Nanobody substitutions against acyl carrier protein

The starting design is a nanobody (VHH) modelled against a bacterial acyl carrier protein from the Terrabacteria group, where it sits across a patch of loops and neighbouring helices. Every structure and every effect on binding described here comes from computation, not experiment.

Target sequence: MAVYDKIKQLIIDELSVDESKISPNARLVEDLGADSIDAVELIMKVEDEFNVQISDEVLQSIKTVNDLVAYLENNK

Starting nanobody: QVQLQESGGGLVQPGGSLRLSCAASGSGASSADIGWYRQPPGKQREWVATITATGTLYYADSVKGRFAISRDNAKNTVYLQMNDLKPEDTAVYYCNAVYGDDSSWGQGTQVTVSS

Computed backbone of the complex, before any changes:
Amino acid sequence: MAVYDKIKQLIIDELSVDESKISPNARLVEDLGADSIDAVELIMKVEDEFNVQISDEVLQSIKTVNDLVAYLENNK
Amino acid sequence: QVQLQESGGGLVQPGGSLRLSCAASGSGASSADIGWYRQPPGKQREWVATITATGTLYYADSVKGRFAISRDNAKNTVYLQMNDLKPEDTAVYYCNAVYGDDSSWGQGTQVTVSS
């Protein structure tokens, strides 16, 4: 399963958003409605799924679904 | 802010091809992630394909192998080559640009696939 597909499923599960709203360009907060608690919970699930740690500095740069996917592709 | 203009839509028979263009202008146009979306009649808008600023390509499962997205940075234009078109591809096609915190949409171009 590609990284994008795994991230998409985690977003559906953690943010309870309609699959149709999810795309690489979708912004986690503005388009998908993640509040700060949702964002932390999503990141924790991503870290667990991919066995990585995402620093606070990196989290500041992650705005879209693709930002997260690209980070994971480069750090797996 | 990025401004977008779609073109290239039209009427085509099943099995035919069209190439859509998304001309981008304004601050950040060459550095934006550009996505194509479509809204079929009576349905919600759905994502089709994305080309990132770094050139990574993504496709929705429904169009993989039939559609190809590309970017000409010299013209700040993103193309969607649509091959083997089917009636279910009928929709208004929109492009979207994301640059920094900004998200911009074009006005759309109609694609109709009918015999």

Residues are numbered sequentially along each chain, not by an antibody scheme. The target's Ser23, Pro24 and Asn25 form the centre of the site. From the binder's framework, Tyr37 hydrogen-bonds to Ser23, and Trp47 rests against Ser23 and Pro24. In CDR2, Thr50 and Tyr58 also cover Pro24, while Asp33 of CDR1 and Asn96 and Val98 of CDR3 meet Asn25. Further along CDR3, Asp101 and Ser103 reach the target's Arg27. This design is the first lead, and each variant is built on and compared with the current lead.

1. Is there a binding penalty from I34T with D101E? The binder's Ile34 only grazes the target's Asn25. Its Asp101 makes a backbone hydrogen bond to the target's Arg27 and a salt bridge with Lys63, but lies near the like-charged Glu30. Prediction: Yes, a penalty. The variant has no reliable placement, so contacts cannot explain the loss or assign it to either substitution. The starting design remains the lead.

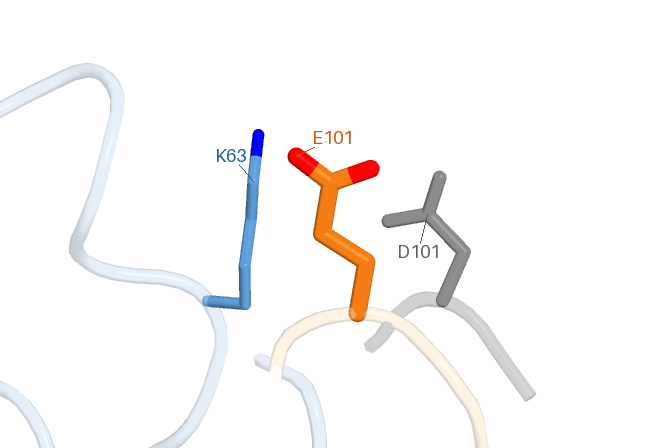
D101E beside the target's Lys63, with the old side chain in gray, the new one in orange and target residues in blue. In every panel, a dashed line is a polar contact in that particular model; the text follows the consensus of the predictions, so the two can differ.

2. Does binding rise after T52S with D101T? The binder's Thr52 brushes the target's Asn66, and its Asp101 sits among the target's Arg27, Glu30 and Lys63. Prediction: Yes, it rises sharply, and both substitutions enter the current lead. Ser52 stays at the margin. Thr101 keeps the backbone bond to Arg27 and leans on Lys63 without a salt bridge, while the binder's Val98 gains contact with Arg27. Relief of repulsion from Glu30 is a plausible reason, although neither substitution is tested alone.

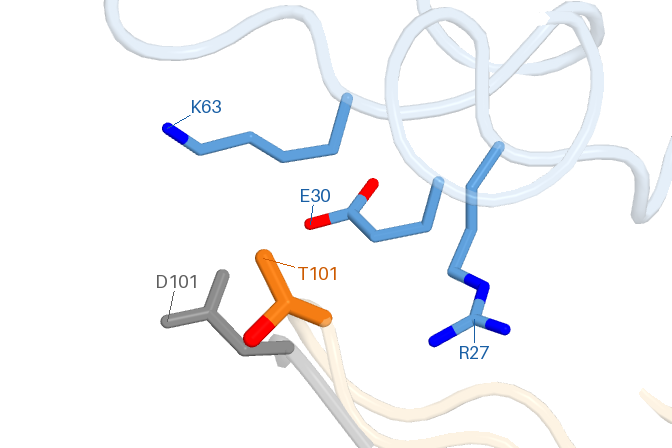
D101T among the target's Arg27, Glu30 and Lys63.

3. By the best estimate, does S103N strengthen, weaken or preserve binding? The binder's Ser103 lies against the target's Arg27. Prediction: Weakens it greatly. Asn103 still meets Arg27, so the contacts offer no clear explanation; the larger amide may fit this spot less well than serine's hydroxyl.

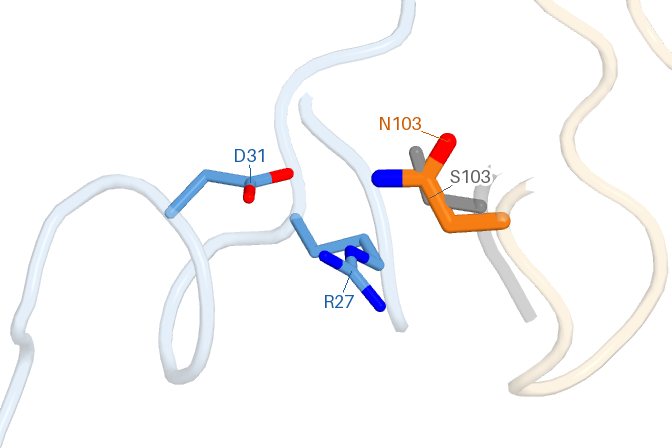
S103N with the target's Arg27 and Asp31.

4. Does S103K damage the interface? It replaces the same binder serine beside the target's Arg27 with a long, positive side chain. Prediction: Yes, binding likely suffers badly. The nanobody adopts a different pose, in which Lys103 forms salt bridges with the target's Asp35 and Asp38 and touches Ile37. Lysine's length and charge probably sit poorly next to Arg27, and the new salt bridges do not appear to compensate.

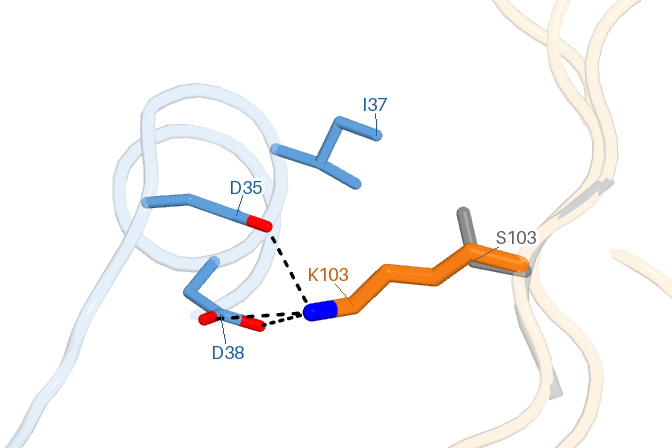
S103K with the target's Asp35, Ile37 and Asp38, the old binder laid onto the new pose.

5. Is Y58I with G100A neutral for binding? The binder's Tyr58 rests on the target's Tyr4, Pro24 and Asn66 and hydrogen-bonds to the last. Its Gly100 skims the target's Lys63. Prediction: No, it is strongly detrimental. No dependable pose emerges. A branched isoleucine may be unable to cover the same surface as a flat ring, but the alanine could also contribute.

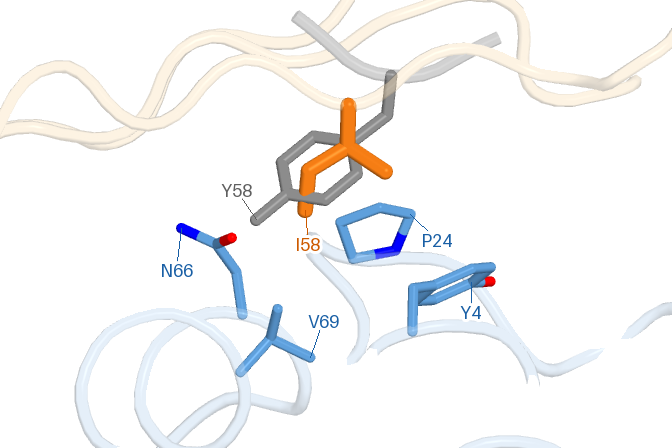
Y58I with the target's Tyr4, Pro24, Asn66 and Val69.

6. Does D33H with N96S weaken or strengthen binding? In the current lead, Asp33 lies near the target's negative Asp67, and Asn96 makes backbone and side-chain hydrogen bonds with the target's Asn25. Prediction: Weakens it severely. The variant's position on the target is uncertain. Serine may be too short to keep asparagine's bonds, or histidine too bulky for its site; the pair cannot separate these possibilities.

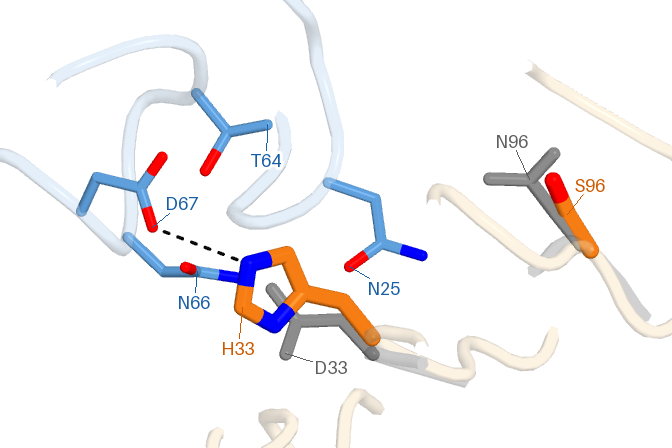
D33H and N96S with the target's Asn25, Thr64, Asn66 and Asp67.

7. Is there a binding penalty from V98N with S103T? The binder's Val98 contacts the target's Asn25 and Arg27, and its Ser103 also meets Arg27. Prediction: Yes, a heavy one. There is no trustworthy pose to inspect. Trading valine's nonpolar surface for an amide, adding a methyl group at position 103, or both may disturb the packing around Arg27.

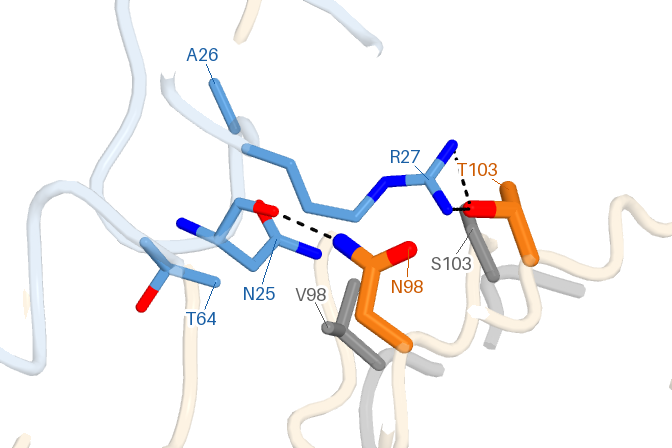
V98N and S103T with the target's Asn25, Ala26, Arg27 and Thr64.

8. Does binding rise after Y58M alone? The binder's Tyr58 spans the target's Tyr4, Pro24 and Asn66, with a hydrogen bond to Asn66. Prediction: No, it falls steeply. The nanobody cannot be placed with confidence. This loss belongs to position 58 alone, suggesting that a flexible hydrophobic chain cannot stand in for tyrosine's rigid ring and hydroxyl.

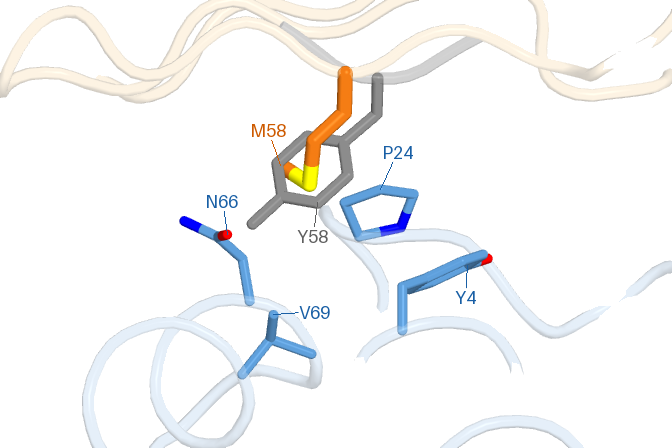
Y58M with the target's Tyr4, Pro24, Asn66 and Val69.

9. By the best estimate, does D33S strengthen, weaken or preserve binding? The binder's Asp33 sits close to the target's Asp67. Prediction: Strengthens it, and D33S joins T52S and D101T in the current lead. Ser33 makes a backbone hydrogen bond to the target's Asn25 and further hydrogen bonds to Asn25 and Asn66. Elsewhere, the binder's Thr50 loses its hydrogen bond to Asn25, and Tyr58 loses its bond to Asn66. The new bonds and the removal of charge repulsion probably outweigh those losses.

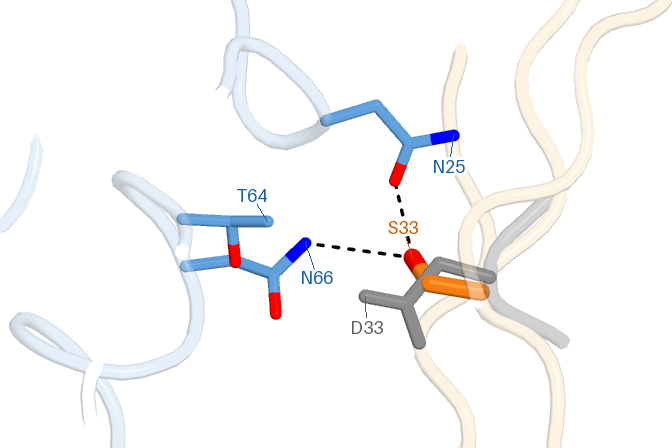
D33S with the target's Asn25, Thr64 and Asn66.

10. Does G35L damage the interface? The binder's Gly35 makes only glancing contact with the target's Asn25. Prediction: Yes, binding likely suffers greatly. No convincing pose results. Glycine has no side chain, so it may leave room for the target loop that leucine would block.

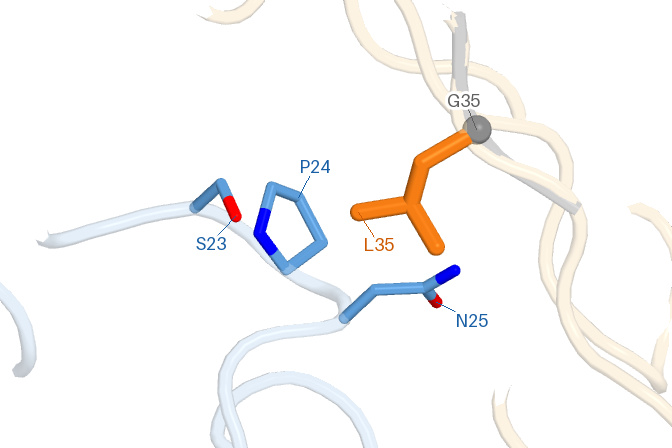
G35L laid onto the earlier design's pose, with the target's Ser23, Pro24 and Asn25.

11. Is V98N with S103T neutral now that the lead carries Ser33? The binder's Val98 still lies against the target's Asn25 and Arg27, and its Ser103 against Arg27. Prediction: No, it is strongly detrimental. As in variant 7, the placement is unresolved. Ser33 does not rescue the pair, and each substitution's share of the loss remains unknown.

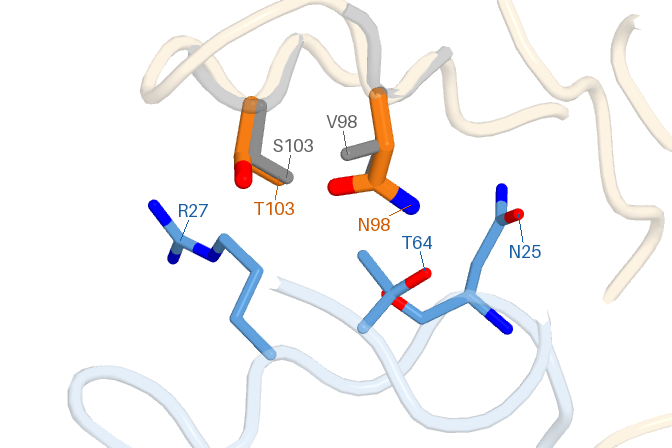
V98N and S103T laid onto the earlier design's pose, with the target's Asn25, Arg27 and Thr64.

12. Does G35H with Y58T weaken or strengthen binding? The binder's Gly35 just reaches the target's Asn25, while its Tyr58 covers the target's Tyr4, Pro24 and Asn66. Prediction: Weakens it greatly. The pose changes, bringing His35 against the target's Asp67 and Ala70, and Thr58 against the target's Ser61. Added bulk at 35 and loss of the ring at 58 could each disfavor the original fit, in keeping with variants 10 and 8.

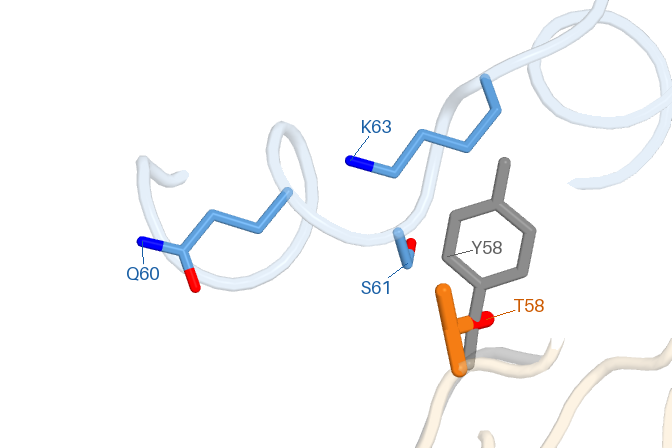
Y58T with the target's Gln60, Ser61 and Lys63, the old binder laid onto the new pose.

13. Is there a binding penalty from T50D? The binder's Thr50 rests on the target's Pro24. Prediction: Yes, a large one. Asp50 still touches Pro24, and the binder's Tyr58 regains its hydrogen bond to the target's Asn66, but Ser33 of the binder loses its side-chain bonds to the target's Asn25 and Asn66. A carboxylate is probably costly to shield from water beside proline, and it may unsettle the neighbouring bonds.

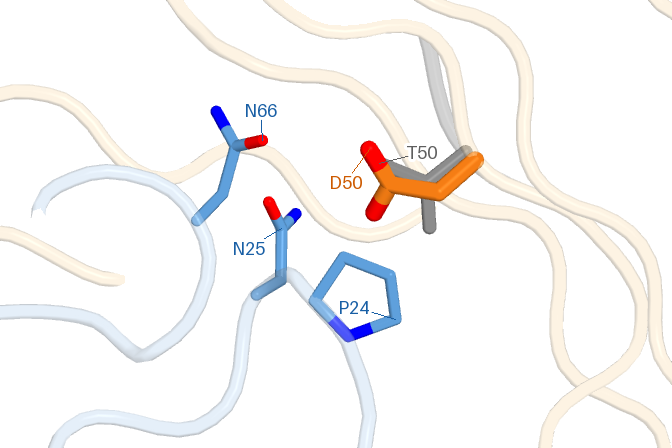
T50D with the target's Pro24, Asn25 and Asn66.

14. Does binding rise after T50D with G100D? The binder's Thr50 meets the target's Pro24, and its Gly100 lightly brushes the target's Lys63. Prediction: No, it falls sharply. Asp50 stays on Pro24, and the hydrogen bonds shift as in variant 13. Asp100 remains at the fringe of Lys63, forming no salt bridge. T50D is probably enough to explain the decline.

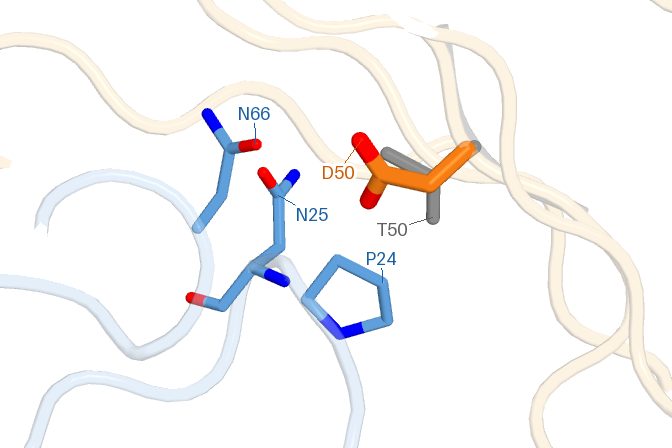
T50D in the paired variant, with the target's Pro24, Asn25 and Asn66.

15. By the best estimate, does T50I strengthen, weaken or preserve binding? It puts a nonpolar side chain where the binder's Thr50 touches the target's Pro24. Prediction: Weakens it, though less than T50D does. Ile50 contacts the target's Pro24 and Asn25, and the binder's Trp47 now reaches the target's Tyr4. However, the binder's Asn96 loses its backbone bond to Asn25. The extra packing seems to come at the expense of hydrogen-bond geometry.

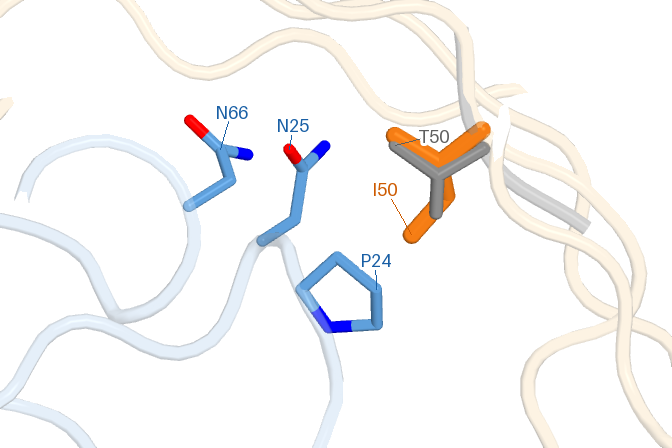
T50I with the target's Pro24, Asn25 and Asn66.

16. Does S103G damage the interface? The binder's Ser103 sits against the target's Arg27. Prediction: Yes, binding likely suffers badly. Gly103 scarcely reaches Arg27. Since asparagine and lysine also fare poorly, this position appears to need a side chain of about serine's size.

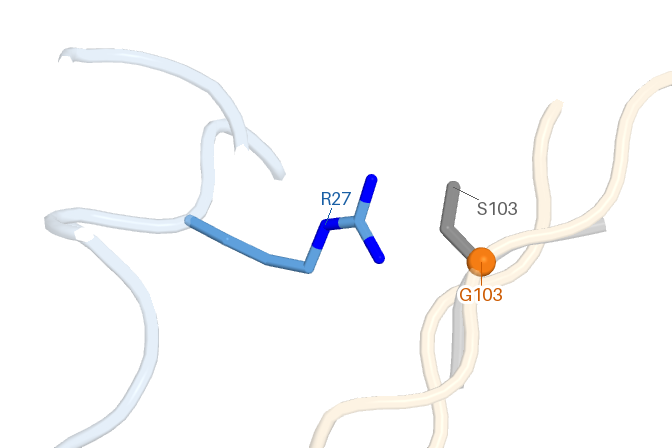
S103G beside the target's Arg27.

The best design is variant 9, which carries D33S, T52S and D101T. Its predicted binding is far better than that of the starting design, and its modelled interface is moderately confident.

Final nanobody: QVQLQESGGGLVQPGGSLRLSCAASGSGASSASIGWYRQPPGKQREWVATISATGTLYYADSVKGRFAISRDNAKNTVYLQMNDLKPEDTAVYYCNAVYGTDSSWGQGTQVTVSS

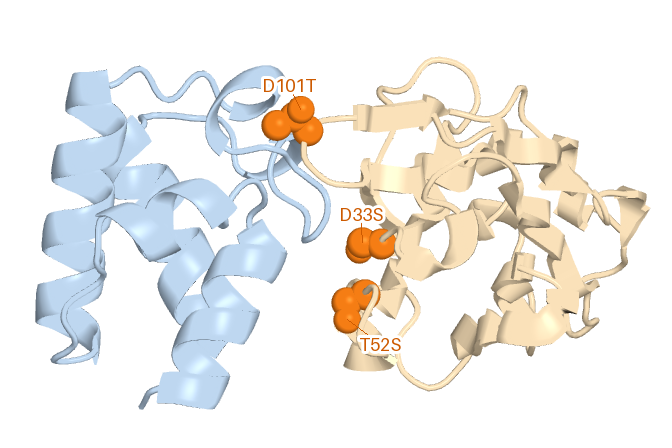
The whole final complex, with the target in pale blue, the binder in pale orange and the side chains that differ from the start as orange spheres.

The predictions favor a binder that fits closely around the target's loop from Ser23 to Arg27. On the binder, Tyr37 and Trp47 hold the Ser23 end, though neither is varied. Tyr58 spreads over the target's Tyr4, Pro24 and Asn66, and its ring seems to matter more than its hydrogen bond. Around the target's Pro24 and Asn25, the favored binder residues are compact, polar and uncharged: Ser33, Thr50 and Asn96. The target's Arg27 is met by a nonpolar Val98, a neutral Thr101 and a small Ser103. The evidence for binder positions 96, 98 and 101 comes only from paired substitutions.

The predictions disfavor acidic side chains at binder positions 33 and 50, and probably at 101 near the target's Glu30. They also argue against adding bulk at Gly35, putting isoleucine at 50, removing the ring at 58, or making Ser103 larger or smaller.